The target is a polymerase nucleotidyl transferase domain-containing protein from Myxococcota.

Target sequence: MPLPPHVAASLARFRASLVARFEGRVRETTLFGSYARGEAHEDSDVDVLVVVDDLTESERREVMDLSWAADYADPDGEWAGLSPLPFSTADVARLRSLERRLWTEIARDGVPL

Starting minibinder: MTIEEKVLEVLGERIEAIKVEKGDKWKADVLFKNGEEWTVKLPAEMSEENVVKANIAPLKRVIRLQDILSAQ

Every structure and outcome here is a computed prediction, and none has been measured in an experiment.

The first trial changes R to Y at position 61, in the binder's second helix, and predicted affinity falls. The arginine forms a salt bridge with the target's D45 and rests against its G81 and S83. Tyrosine keeps all of these neighbours and adds the target's L82, but meets D45 with a hydrogen bond in place of the charge pair. A large, rigid ring may fit this spot less comfortably than a flexible chain, though the contacts alone do not settle the cause. The starting design remains the current lead.

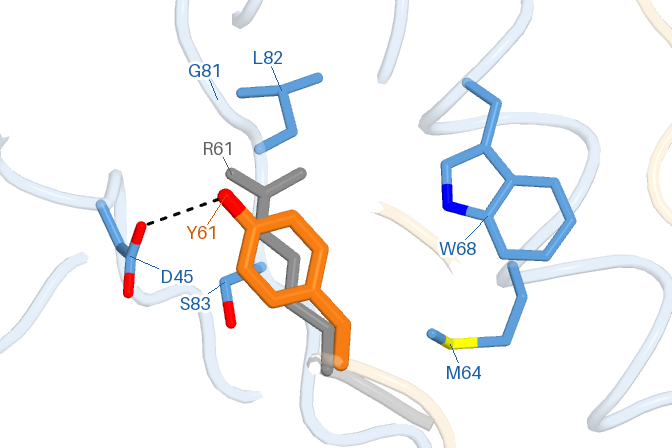
R to Y at binder position 61 near the target's D45, G81, L82 and S83, with the old side chain in gray, the new one in orange and target residues in blue. Dashes in these pictures mark polar contacts in a single prediction; the text counts only contacts that most of the models share.

Trial 2 changes I to N at position 68, further along the same helix, and the design ranks lower than the current lead. Isoleucine lies against the target's L85, F87, L95 and E99, a mostly hydrophobic patch. Asparagine reaches only L85 and F87, and the binder's A71 also loses touch with the target's L98 and E99. A polar amide probably covers this patch poorly, since burying it costs hydrogen bonds to water that leucine and phenylalanine side chains cannot replace.

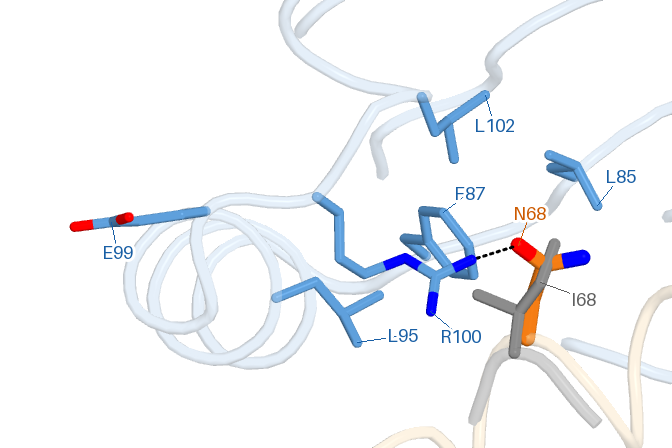
I to N at binder position 68, with the target's L85, F87, L95 and E99.

In trial 3, E to W at position 36 lowers predicted affinity. This position is in the binder's third strand, at the edge of the interface, where the glutamate only grazes the target's R61. Tryptophan in turn only brushes the target's E57. The change seems to give up a negative charge near a target arginine while finding no surface on which to bury the large ring.

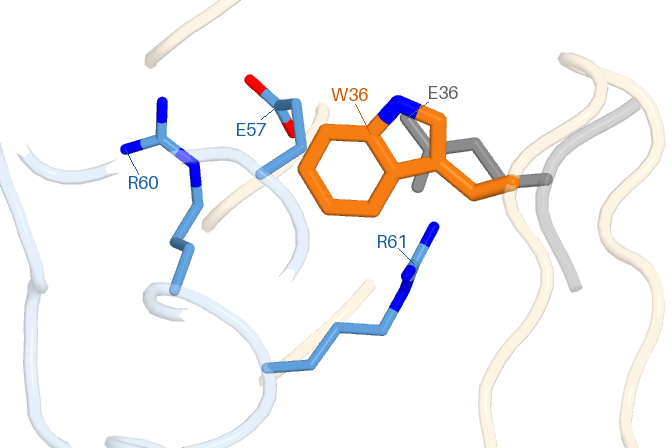
E to W at binder position 36, beside the target's E57, R60 and R61.

Trial 4 changes the same residue, E to R at position 36, and ranks lower than the current lead. The glancing contact with the target's R61 gives way to a salt bridge with its E57. Elsewhere, the binder's N50 meets the target's W79, and the binder's R61 touches the target's L82 and hydrogen bonds to its backbone. These gains do not explain the drop. Both substitutions at position 36 remove the acid next to the target's R61, so that charge may matter more than its faint contact suggests. The glutamate stays.

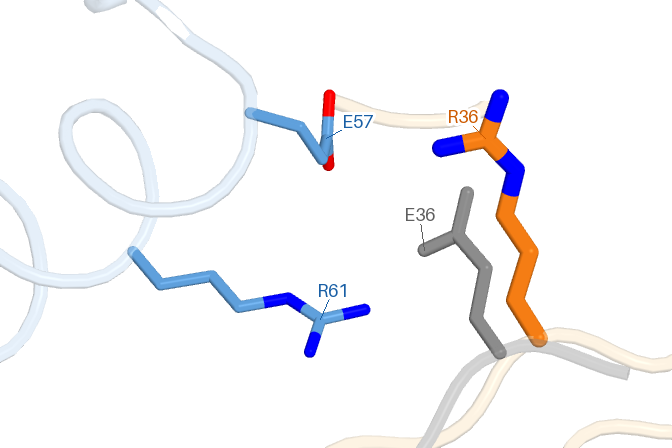
E to R at binder position 36, with the target's E57 and R61.

With E to D at position 13, trial 5 ranks about level with the current lead. The residue belongs to the binder's first helix, and neither version makes a lasting contact with the target. Shortening an acidic side chain away from the interface would be expected to matter little, and the change is not kept.

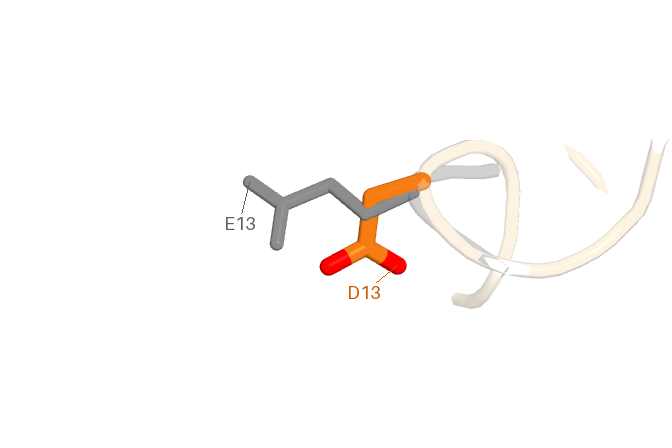
E to D at binder position 13, with no target residue near enough to be shown.

Trial 6 changes R to K at position 64, in the second helix, and predicted affinity holds roughly steady. Arginine pairs with the target's D47, hydrogen bonds to its S83 and leans on its L85. Lysine keeps only the salt bridge to D47. Around it, the binder's E36 forms a salt bridge with the target's R61 and the binder's L65 reaches the target's L85, while the binder's I68 slips off the target's L95. The positive charge facing D47 may be the main contribution of this position, or the neighbouring gains may offset the losses. The current lead keeps its arginine.

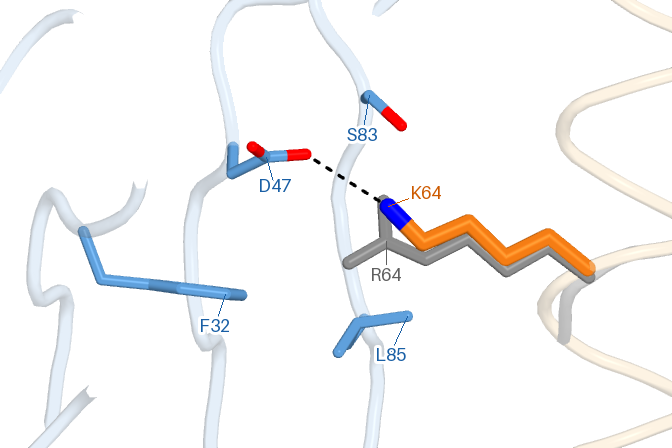
R to K at binder position 64, with the target's F32, D47, S83 and L85.

Trial 7, V to D at position 62, ranks far lower. In the current lead, this valine of the second helix sits against the target's W68, a ring also touched by the binder's W38, V40 and P58. Aspartate leaves the ring and only skims the target's R61 and M64. The binder's third strand is disturbed too: E37 loses its backbone hydrogen bond to the target's R61, and W38 loses contact with the target's R61 and M64. New contacts appear, from the binder's L42, N50 and K60 to the target's W68, the backbone of G77 and D45 respectively, but they do not make up the difference. The likely cause is a charge placed inside a hydrophobic cluster, which shifts how the binder sits.

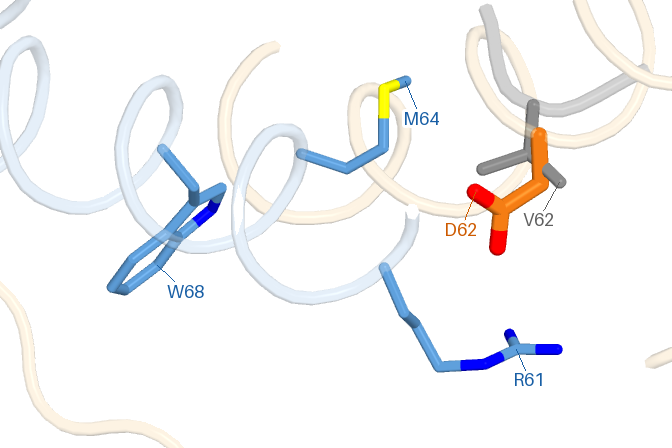
V to D at binder position 62, with the target's R61, M64 and W68.

Trial 8 changes L to W at position 65, one helical turn onward, and predicted affinity falls sharply. Leucine fits among the target's R60, M64 and P86. Tryptophan keeps these and adds the target's L85. The binder's L69 also gains the target's D91, while its I68 loses the target's L95. The contacts give little sign of so large a penalty. One plausible reading is that the ring is too bulky for the space between the binder's helix and the target, so that it touches more while fitting less well.

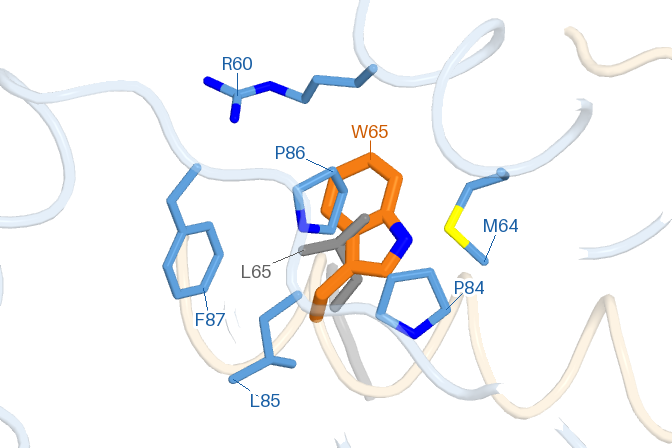
L to W at binder position 65, among the target's R60, M64, L85 and P86.

In trial 9, L to Y at position 42 leaves the ranking essentially unchanged. Both side chains extend from the third strand to the target's Y72, and with tyrosine present the binder's M46 touches Y72 as well. This site appears to have room for either an aliphatic or an aromatic group, with no clear preference. The change is set aside.

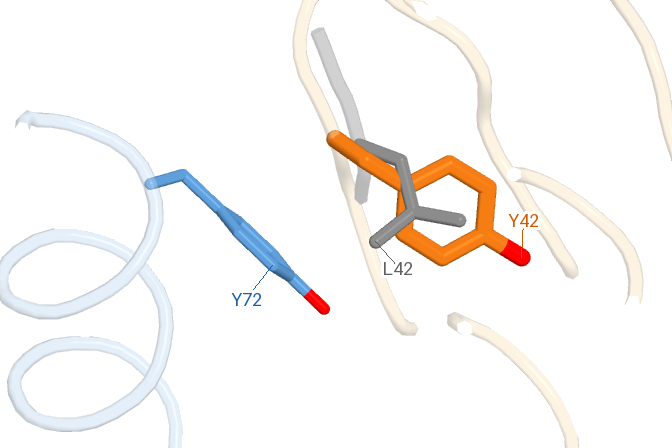
L to Y at binder position 42, next to the target's Y72.

Trial 10 changes R to H at position 61 and ranks about the same as the current lead. Histidine gives up the salt bridge to the target's D45 and the contact with its G81. It lies instead against the target's M64, S83 and P84, with a hydrogen bond to the P84 backbone. The binder's A54 gains contact and a backbone hydrogen bond with the target's Y72. Meanwhile, the binder's R64 loses its hydrogen bond to the target's S83, and its L65 and I68 lose the target's M64 and L95 respectively. The D45 salt bridge thus looks replaceable, and the smaller ring may find an alternative fit that tyrosine does not. The starting design is still the current lead.

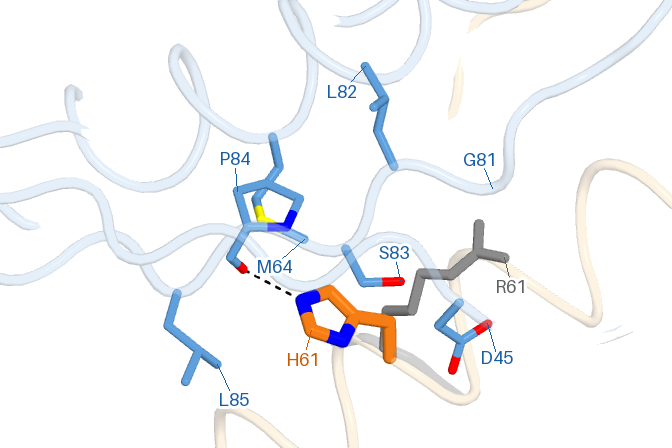
R to H at binder position 61, with the target's D45, M64, S83 and P84.

Trial 11 changes Q to M at position 66, in the second helix, and predicted affinity rises. Neither side chain holds a steady contact with the target. The differences lie elsewhere: the binder's E36 forms a salt bridge with the target's R61, its L65 gains the target's L85, and its I68 loses the target's L95. The same shifts accompany the neutral result of trial 6, so they do not account for the rise. Methionine favors helices and may steady the binder's own structure, but that is conjecture. This design becomes the current lead.

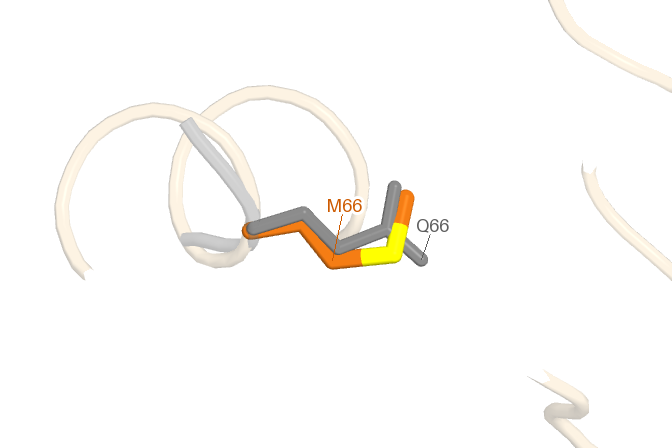
Q to M at binder position 66, where no target residue lies close enough to appear.

Trial 12 changes P to N at position 58 and ranks higher than the current lead. Proline, in the second helix, simply rests on the target's W68. Asparagine keeps that contact and adds hydrogen bonds to the target's W68 and Y72, while the binder's L69 picks up the target's D91. Tryptophan and tyrosine each carry a polar group on the ring, and a small amide seems well placed to use them without crowding its neighbours. Removing proline may also relax the helix. The current lead now carries both M66 and N58.

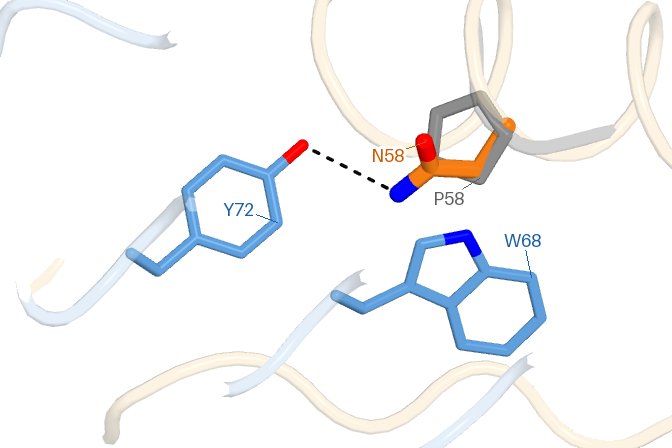
P to N at binder position 58, with the target's W68 and Y72.

In trial 13, L to V at position 65 makes little difference to predicted affinity. Valine keeps the leucine's contacts with the target's M64, L85 and P86 but no longer reaches its R60. The binder's I68 regains the target's L95, and its A54 loses the target's W79. Set beside the tryptophan result, this suggests a site that tolerates a smaller hydrophobic side chain much more readily than a larger one. Leucine is retained.

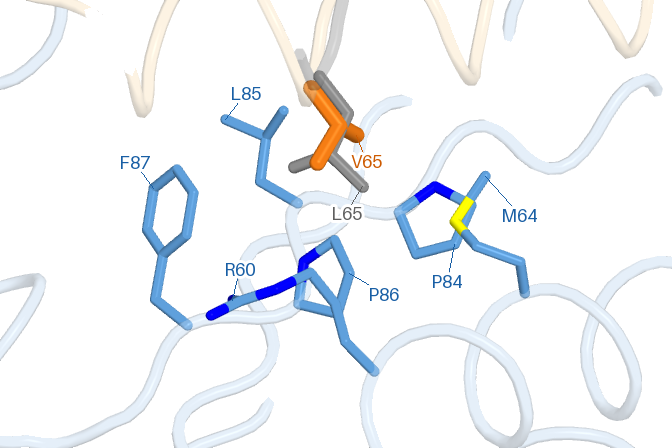
L to V at binder position 65, with the target's R60, M64, L85 and P86.

Trial 14, Q to P at position 72, ranks on a par with the current lead. This is the binder's C-terminal residue, and either side chain makes only fleeting contact with the target's L98. Proline has little structure to disrupt in this terminal loop and apparently little to gain. The change is not carried forward.

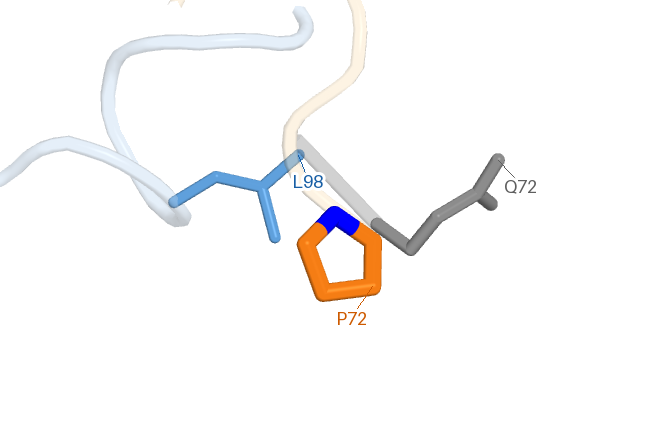
Q to P at binder position 72, near the target's L98.

Trial 15 changes I to R at position 68, and predicted affinity falls. In the current lead, isoleucine touches the target's L85, F87 and E99. Arginine keeps L85 but leaves the other two for the target's F32 and a salt bridge with its D47. The binder's R64 gains a salt bridge with the target's D45, and its Q72 meets the target's L95 and hydrogen bonds to W103. However, the binder's L65 loses the target's R60, and its L69 loses both the target's D91 and a backbone hydrogen bond to R94. As with asparagine, a polar residue here seems to unseat the end of the helix from the hydrophobic patch, and the new charge pairs do not compensate.

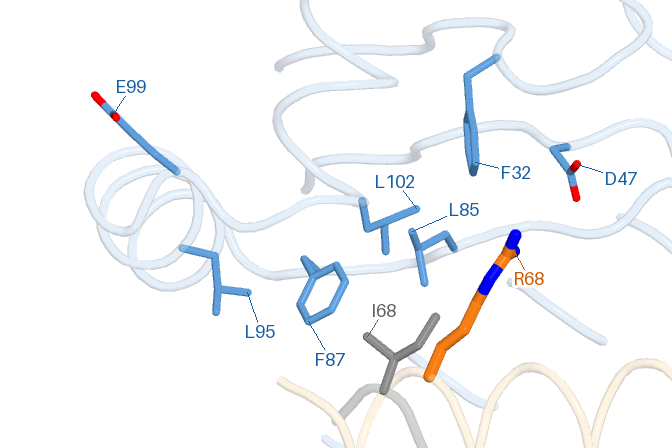
I to R at binder position 68, with the target's F32, D47, L85, F87 and E99.

With N to W at position 58, trial 16 ranks lower than the current lead. Tryptophan lies against the target's S67, W68 and Y72 and still hydrogen bonds to Y72, but the hydrogen bond to W68 is gone. The binder's V40 and V62 both lose contact with the target's W68, although its I68 recovers the target's L95. The large ring probably crowds the valines away from W68, whereas proline and asparagine leave them room. Asparagine stays.

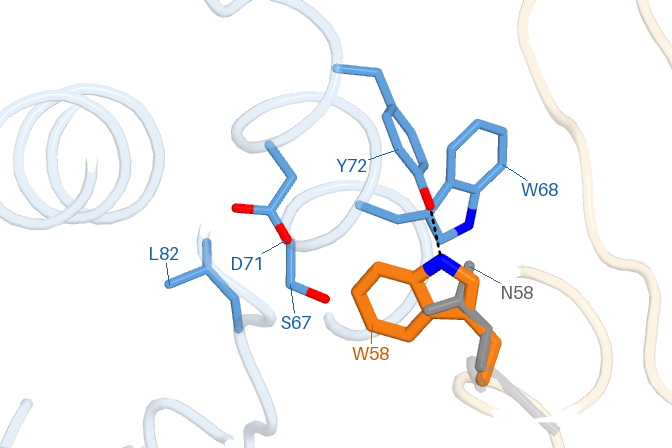
N to W at binder position 58, with the target's S67, W68 and Y72.

The best design overall is the one from trial 12, which combines Q to M at position 66 with P to N at position 58. It ranks far higher than the starting design, and its interface is predicted with confidence.

Final minibinder: MTIEEKVLEVLGERIEAIKVEKGDKWKADVLFKNGEEWTVKLPAEMSEENVVKANIANLKRVIRLMDILSAQ

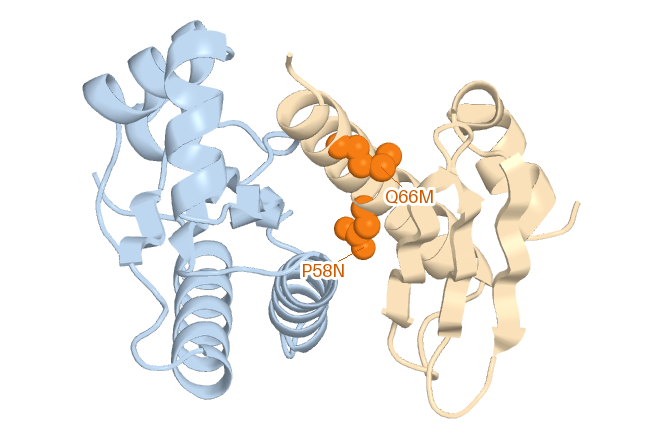
The whole final complex, with the target in pale blue, the binder in pale orange and the side chains that differ from the start as orange spheres.

Against this target, the predictions favor a binder whose second helix lays compact hydrophobic side chains along the surface: valine at position 62 against the target's W68, leucine or valine at 65 against its M64, L85 and P86, and isoleucine at 68 against its L85 and F87. At binder position 58 they favor asparagine, small and able to hydrogen bond to the target's W68 and Y72. Methionine at 66 is also favored, though it makes no steady contact with the target.

Around this core, the predictions support glutamate at binder position 36 near the target's R61, and arginine or lysine at 64 facing the target's D47. Position 61 accepts arginine or histidine, and position 42 accepts leucine or tyrosine against the target's Y72. The binder's W38, V40, M46 and L69 also line the modelled interface, but no trial tests them.

The predictions disfavor a charge at binder position 62 and a bulky ring at 65 most strongly. They also weigh against polar or charged residues at 68, tryptophan at 58, tyrosine at 61, and tryptophan or arginine at 36. An added salt bridge or a larger side chain does not by itself raise predicted affinity, and the favored design keeps the hydrophobic fit intact while adding hydrogen bonds beside it.